# Tuning a nanobody against a Facklamia DUF1934 protein

The target was a DUF1934 domain-containing protein from Facklamia.

Target sequence: MEVSQKTIHVQQSIKDQEGQIQDTLNQIAQAEIIHLKSFSRLCYQDVSDEQVILKWLKNDSNDWLLEIRKNQGIFTFCETYPTQVNYQTQMGPITFKIQTKQLMIVQEQDRFQIELEYDLSQAEEAFGSYHFQLKFND

Starting nanobody, numbered sequentially along the chain: QVQLVESGGGMVQPGGSLRLSCAASGFSHGPIILSWVRRAPGKGPEWVSTISLSGDDTNYADSVKGRFTISRDNAKNTLYLQMNSLKPEDTALYYCAALDRPGLRAHWGQGTQVTVSS

Predicted structure:
């Protein structure tokens, strides 16, 4: 088990139906990264000081699986099948279906990058399209 | 500016009915999901009901199922709660809540008081 501290850059955006970015949040944060035998894990605090935990691994079909754990729920991403999240809010639970459009994870000696694009729907109705990027250099 | 404005609260006897309304405005980033949440005296918030974007799918807390009906009018951007067979335990401040799209955060109205007593 090897633990490291990194300064990460996180970008989160929403898109309209034509694929145009409507809103963007950029954050620089300190992250703790742990590489384990079967998966890797990254933990940081978002702009609201809430913990965000990312976990990624290659599944048996050699596809990337990414999990983003937040207080409100656990988002699971895989390009080859849809997933869902029970998103817990003060206004009650909301179930979103997740369709991962792109998931790319680059792990090189001197850089790391996650690129994620996904759609959310609720009760089979389109809710939103999102882009998430996380990166750091050594 | 996001605004949610509730109306239709009041005093009613047990077994009575009320219809609550919530006018939603200022949401510029796409569709919204709407809920009713209530806060009884001395208690934390309790989820009552959620309605899907189109209005075709509804969910209710067990305590209100069969007595309350949630609906929405998307042309007027208005949420409704029809409350029938009201009980003293339904006494609460009723809030309209909406989930915004960019941050997946709840927005709240000021609430409308419902009081059920003999």
């Amino acid at each position: 088990m090897e633990v490291s501290q990194k300064t990460i850059h996180v970008q989160q955006s929403i898109k309209d139906q034509e694929g145009q970015i409507q809103d963007t949040l950029n954050q620089i944060a300190q992250a703790e990264i742990i590489h384990l035998k079967s998966f890797s894990r990254l933990c940081y605090q978002d702009v609201s000081d809430e913990q965000v935990i990312l976990k990624w691994l290659k599944n048996d079909s050699n596809d990337w699986l990414l999990e983003i754990r937040k207080n409100q729920g656990i988002f699971t991403f895989c390009e080859t099948y849809p997933t869902q999240v029970n998103y817990q809010t003060q206004m009650g639970p909301i179930t979103f279906k997740i369709q991962t459009k792109q998931l790319m994870i680059v792990q090189e000696q001197d850089r790391f990058q996650i690129e994620l694009e996904y759609d959310l729907s609720q009760a089979e109705e389109a809710f939103g399209s999102y882009h998430f990027q996380l990166k750091f250099n050594d | 500016q996001v605004q949610l404005v509730e109306s239709g609260g009041g005093m009613v006897q047990p077994g009575g009915s009320l219809r609550l309304s919530c006018a939603a405005s200022g949401f510029s980033h796409g569709p919204i999901i709407l809920s009713w949440v209530r806060r009884a005296p001395g208690k934390g918030p309790e989820w009552v009901s959620t309605i899907s974007l189109s209005g075709d799918d509804t969910n209710y807390a067990d305590s209100v199922k069969g007595r309350f009906t949630i609906s929405r009018d998307n042309a007027k951007n208005t949420l409704y709660l029809q409350m029938n067979s009201l009980k003293p335990e339904d006494t609460a401040l009723y809030y309209c809540a909406a989930l915004d799209r960019p941050g997946l955060r709840a927005h709240w109205g000021q609430g409308t008081q419902v009081t059920v007593s003999s």

The structures and the effects of each sequence change were computed, not measured.

## I33A+G103Y

The starting nanobody was the first reference. Its I33, in CDR1, rested against target I94, F96, Q122 and F127, while G103, in CDR3, grazed target Y87. The binder bearing I33A+G103Y was predicted to stick about as well as the reference, and neither replacement was kept.

The binder shifted, leaving A33 with only faint contacts. Y103 met target I14 and hydrogen-bonded to target D23, so a gain there may have offset the lost packing.

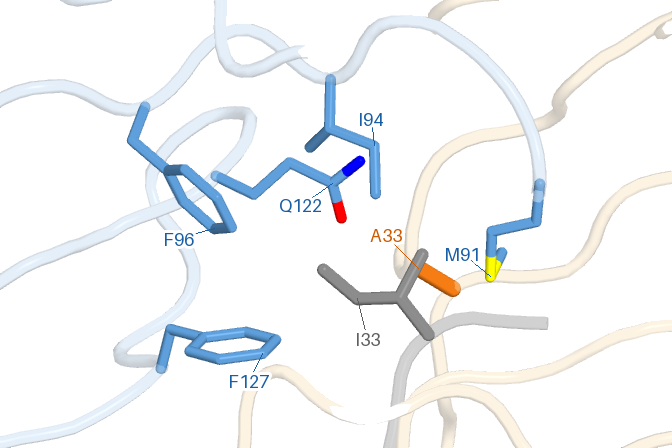
I33A beside target I94, F96, Q122 and F127, with the old side chain gray, the new one orange and target residues blue. In every panel, a dashed line is a polar contact in that particular model; only those that persist from model to model count as bonds in the text.

## S52I+S54G

In CDR2, S52 lightly touched target Q122, A123 and E125, and S54 hydrogen-bonded to that glutamate through backbone and side chain. The S52I+S54G variant, built from the reference, was modelled as the weaker binder and dropped.

In a shifted pose, I52 leaned on target Q122, but G54 made no lasting contact. Losing the serine's hydrogen bonds was a plausible cost, though the bulkier isoleucine could also have contributed.

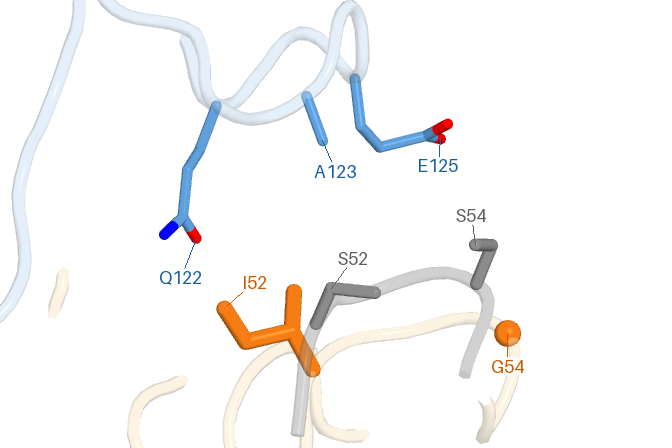
S52I+S54G with target Q122, A123 and E125.

## S52T+R101N

The lightly engaged S52 was replaced together with R101 in CDR3. That arginine lay against target F127, hydrogen-bonded to the target backbone at K15 and F127, and used its own backbone to bond to target Y130. The prediction was that S52T+R101N weakened binding, so the reference stayed.

T52 gained a hydrogen bond to target E125, and N101 kept the arginine's contacts except the bond to target K15. Either that loss or the added branching at position 52 might have been responsible.

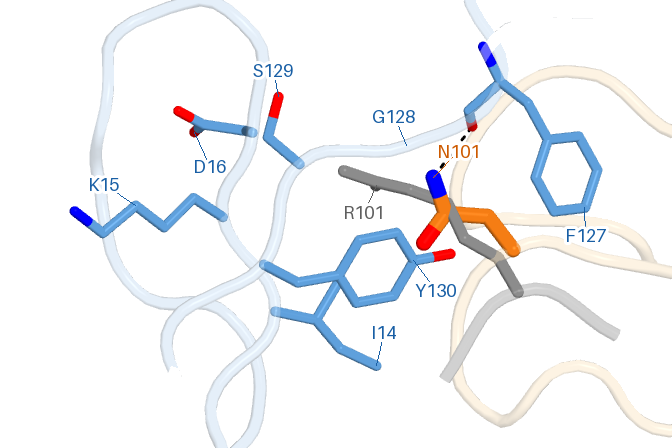
R101N near target K15, F127 and Y130.

## S54N+A98W

Binder S54 was hydrogen-bonded to target E125, whereas A98, at the base of CDR3, only brushed target M91. With S54N+A98W, the binder was expected to stick far worse than the reference, and the pair was discarded.

N54 lost the serine's bonds, and W98 still hardly reached the target. Next door, binder L99 came away from target I94 and F96, suggesting that the large tryptophan had disturbed the loop.

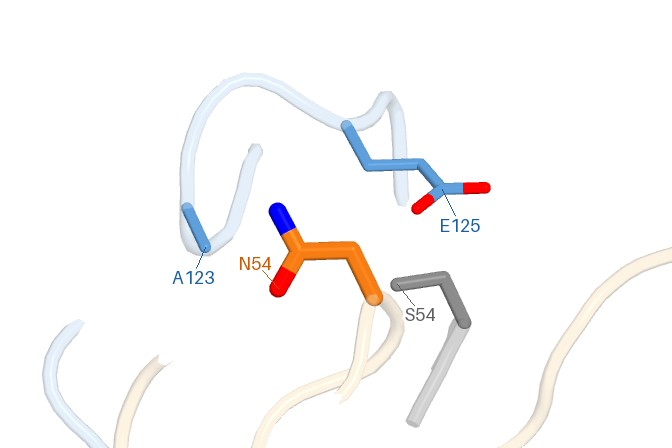
S54N beside target A123 and E125.

## S54K+R101N

This variant replaced S54, the partner of target E125, and R101, which contacted target K15, F127 and Y130. Built from the reference, it was computed to be neither a stronger nor a weaker binder and was not kept.

K54 formed a salt bridge with target E125, while N101 retained only a hydrogen bond to target Y130. A positive charge seemed a workable substitute for serine beside the glutamate, and may have masked a cost of removing the arginine.

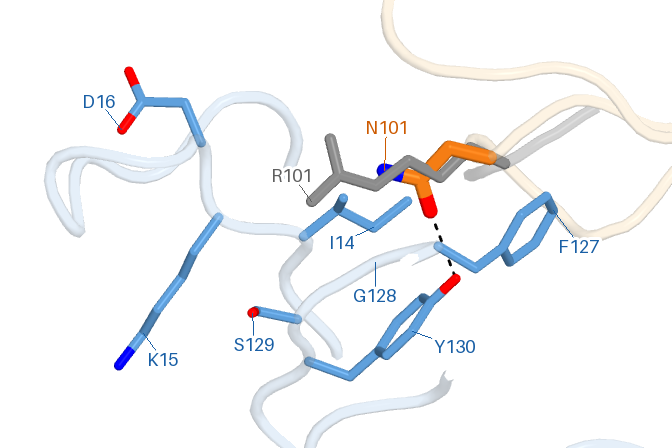
R101N among target I14, K15, F127 and Y130.

## R101D+L104Y

Binder R101 lay along target F127, and L104, also in CDR3, nestled among target F75, Y87, F96, L120 and F127. The binder carrying R101D+L104Y was predicted to hold the target far less well than the reference and was set aside.

D101 now touched target I14, and Y104 lay against target L25, outside the hydrophobic pocket. Binder P102 moved onto target Y87 and F96, while binder L99 lost target I94 and F96. Tyrosine may have been too large or polar for the pocket, although the charge reversal could also have rearranged the loop.

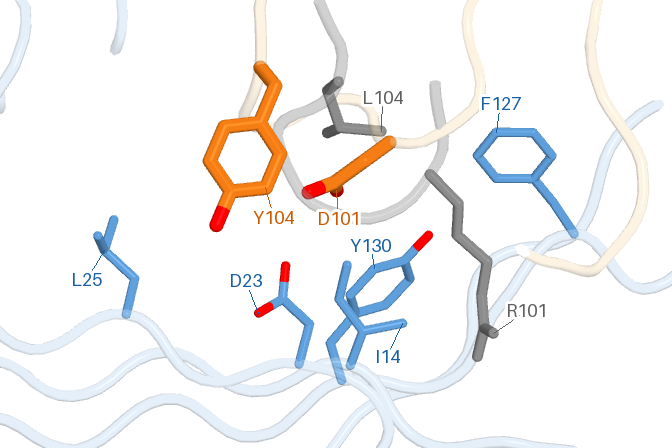
R101D+L104Y with target I14, L25, F127 and Y130, the old binder overlaid on the new pose.

## P102R+A106E

In CDR3, P102 skimmed target I14, D23 and Y130, and A106 touched target M91. The prediction was that P102R+A106E strengthened binding greatly, and this variant became the reference.

R102 lay against target I14 and D23 and formed a salt bridge with the aspartate. E106 kept the contact with target M91. The new charge pair was the likeliest explanation, apparently outweighing lost hydrogen bonds to target F127 and Y87, but neither replacement was tested alone.

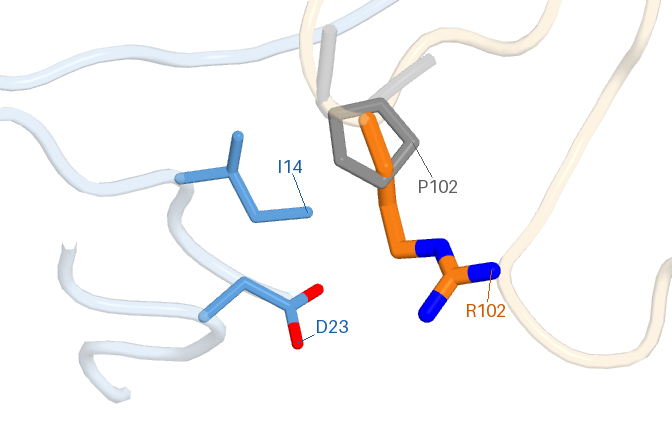
P102R beside target I14 and D23.

## D57H+A97V

D57, in CDR2, rested on target A123, and A97, at the start of CDR3, on target M91. The binder bearing D57H+A97V was expected to stick about as well as the new reference, which stayed in place.

Both new side chains kept the same partners. Binder E106 gained a hydrogen bond to target T89, while binder W108 lost touch with target M91. Such small exchanges may have cancelled out.

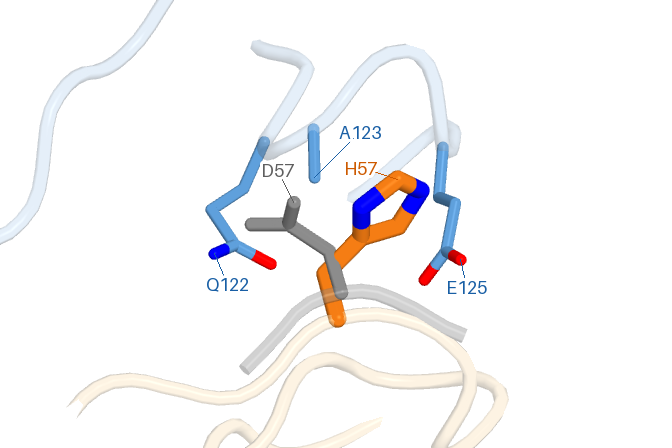
D57H near target Q122, A123 and E125.

## L53Y+R101S

L53, in CDR2, touched target E125 and F127, with a backbone hydrogen bond to the glutamate. Binder R101 contacted target F127 and Y130. Made from the reference, the L53Y+R101S variant was modelled as neither stronger nor weaker and was not adopted.

Y53 made only glancing contacts, but S101 preserved both the packing against target F127 and the backbone bond to target Y130. Position 101 appeared to need neither arginine's length nor its charge.

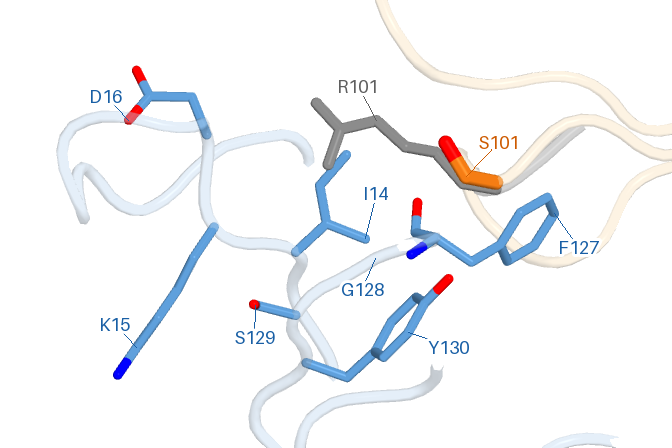
R101S with target K15, F127 and Y130.

## L34H+A97K

L34, in CDR1, scarcely reached target M91, while binder A97 sat directly against it. L34H+A97K was predicted to weaken binding severely, and the reference was retained.

The variant could not be placed reliably on the target, so no contacts explained the result. Lysine's charge would probably be unwelcome beside the enclosed methionine. Position 34 also usually faces a nanobody's core, where histidine might unsettle the fold.

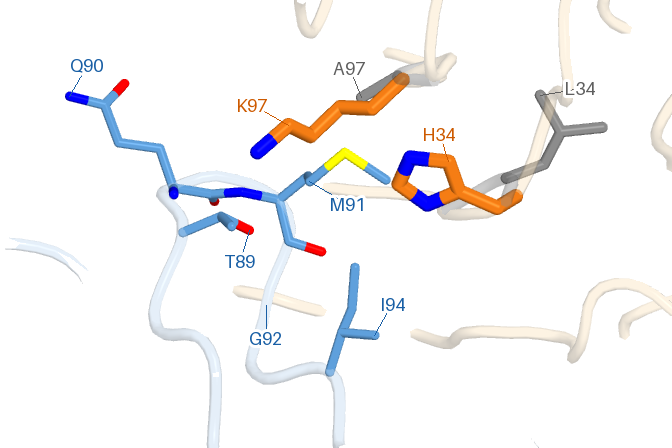
L34H+A97K overlaid on the earlier design's pose, near target Q90, M91 and I94.

## A98W+R101S

Binder A98 had marginal contact with target M91, and binder R101 engaged target F127 and Y130. The binder with A98W+R101S was computed to stick far worse than the reference and was dropped.

The contacts hardly changed and did not explain the decline. However, R101S had been tolerated alongside L53Y, whereas both A98W variants had fared badly. That pointed to the tryptophan, perhaps through crowding within the nanobody.

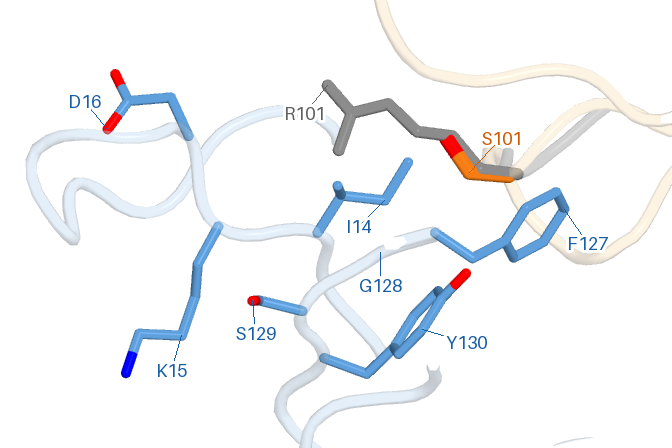
R101S beside target I14, F127 and Y130.

## L53D+A97L

Binder L53 lay against target E125 and F127, and binder A97 against target M91. The L53D+A97L variant, built from the reference, had about the same predicted binding strength and was not carried forward.

D53 put a negative charge near target E125, normally an unfavorable pairing. L97 reached target Q90 as well as M91, but framework residues V37 and W108 lost contact with that methionine. The leucine seemed mainly to take over packing that its neighbors had supplied.

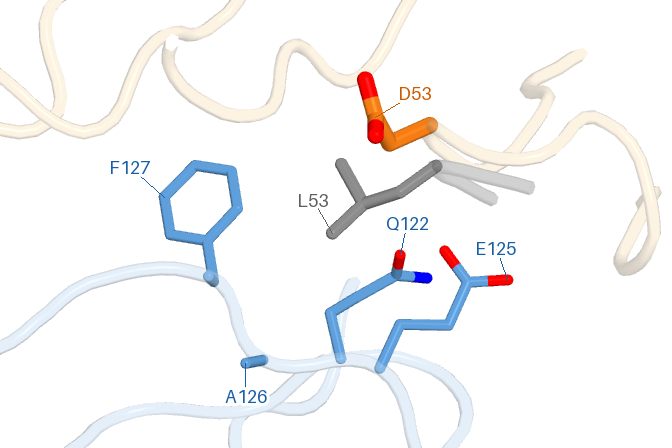
L53D near target Q122, E125 and F127.

## S54G+A97L

In the reference, S54 hydrogen-bonded to target E125 and A97 touched target M91. The expected effect of S54G+A97L was weaker binding, so neither replacement stayed.

G54 only grazed target E125, and binder L53 also lost its backbone bond to it. L97 still touched target M91, although binder S35 lost its hydrogen bond there. Since A97L had been tolerated with L53D and both S54G variants had declined, the glycine was the likelier cause.

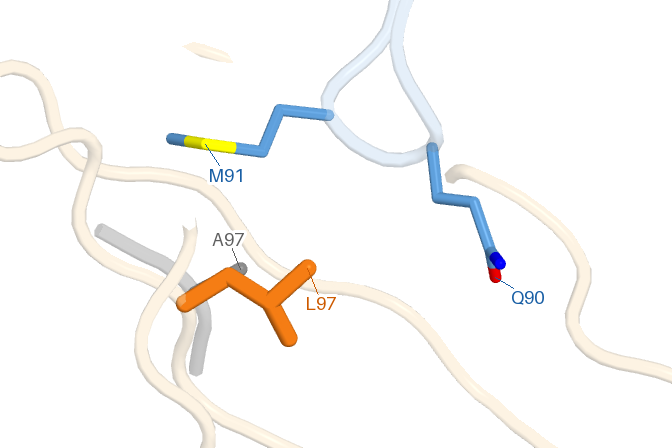
A97L beside target Q90 and M91.

## S35I+A98F

S35, in CDR1, touched target M91 and hydrogen-bonded to its backbone, while binder A98 was barely within reach of it. The binder bearing S35I+A98F was predicted to stick far worse than the reference and was discarded.

I35 kept the packing but had no hydroxyl for the bond. F98 found no consistent target partner, and binder L99 came off target M91. The result fitted a pattern of poorly tolerated aromatic rings at position 98, though the missing bond may have mattered too.

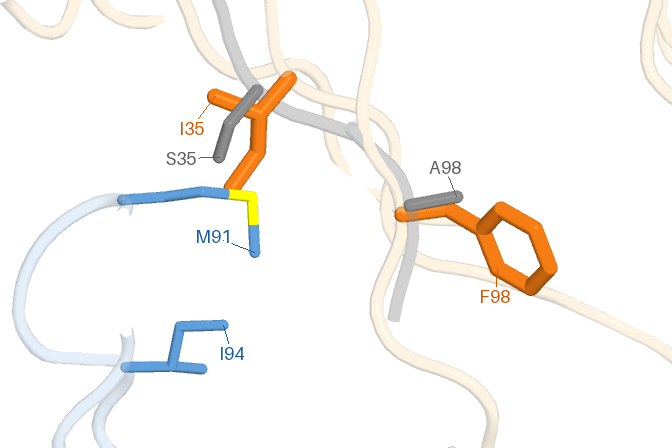
S35I+A98F with target M91 and I94.

## I32A+G103F

I32, in CDR1, brushed target F127, and binder G103 had no stable contact in this reference. The I32A+G103F variant built from it was modelled as the stronger binder and became the reference.

F103 spread across target strand residues Q12, S13, D23, T24 and L25. A32 made no steady contact, but binder H29 now reached target I14, Q22 and D23, while binder P31 left target F127. The ring probably helped by covering unused surface, though I32A may have helped reposition CDR1. Tyrosine at 103 had reached the same region without a net gain, possibly because I33A accompanied it.

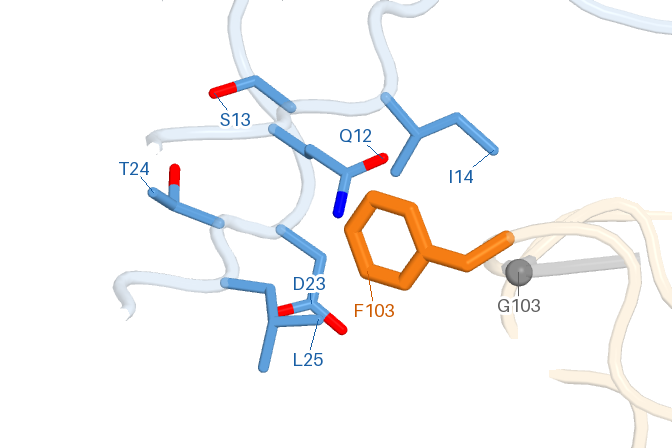
G103F with target Q12, S13, D23, T24 and L25.

## D57Y+R101N

Binder D57 rested on target A123, while binder R101 lay against target F127 and hydrogen-bonded to it and to target Y130. D57Y+R101N was predicted to leave binding essentially unchanged, so the reference stood.

Y57 extended to target E125, and N101 kept the arginine's contacts while adding target I14. Binder H29 lost its recently acquired packing, which may have balanced those gains.

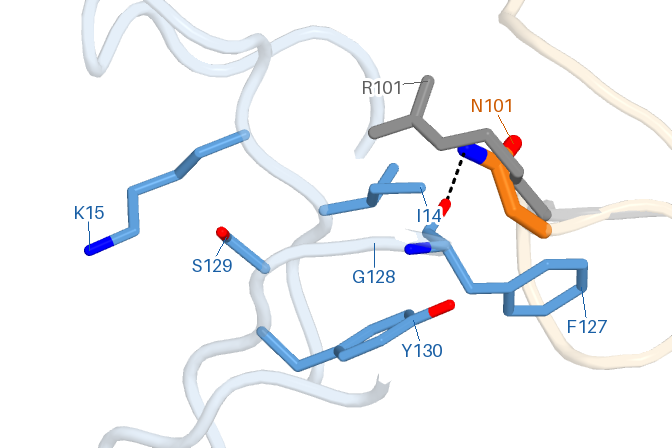
R101N near target I14, F127 and Y130.

## What this target wants from a binder

The best design carried I32A+P102R+G103F+A106E. It had a confidently modelled interface and was predicted to bind far better than the starting nanobody.

Final sequence: QVQLVESGGGMVQPGGSLRLSCAASGFSHGPAILSWVRRAPGKGPEWVSTISLSGDDTNYADSVKGRFTISRDNAKNTLYLQMNSLKPEDTALYYCAALDRRFLREHWGQGTQVTVSS

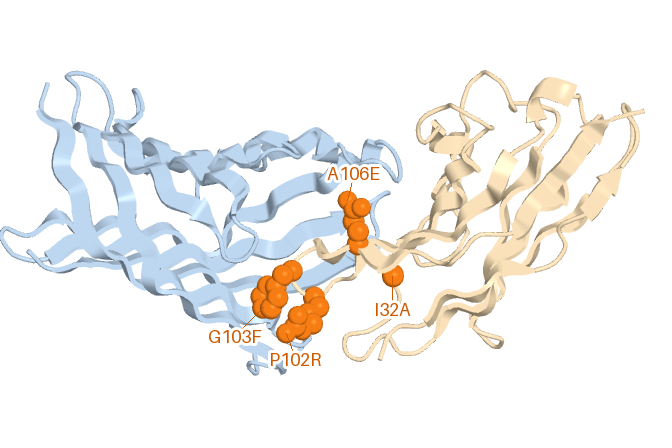
The final complex, with the target pale blue, the binder pale orange and the side chains changed by I32A+P102R+G103F+A106E as orange spheres.

The predictions favored a hydrophobic center. Binder I33, L99 and L104 covered the target patch formed by Y87, I94, F96 and F127, while binder S35, V37, W47, A97 and W108 surrounded target M91. Serine at 35 also supplied a hydrogen bond, and position 97 accepted alanine, valine or, in one pairing, leucine.

Both predicted gains extended CDR3 toward target D23, with a positive side chain at 102 and an aromatic ring at 103. These arrived with E106 and A32, respectively, so the credit was shared. Binder position 54 did best with a partner for target E125, either serine or lysine, while positions 53, 57 and 101 were more forgiving.

The predictions argued most consistently against large aromatics at binder position 98 and glycine at 54. They also disfavored L34H+A97K, R101D+L104Y and the variants with branched side chains at 35 or 52, although none of those replacements was tested alone.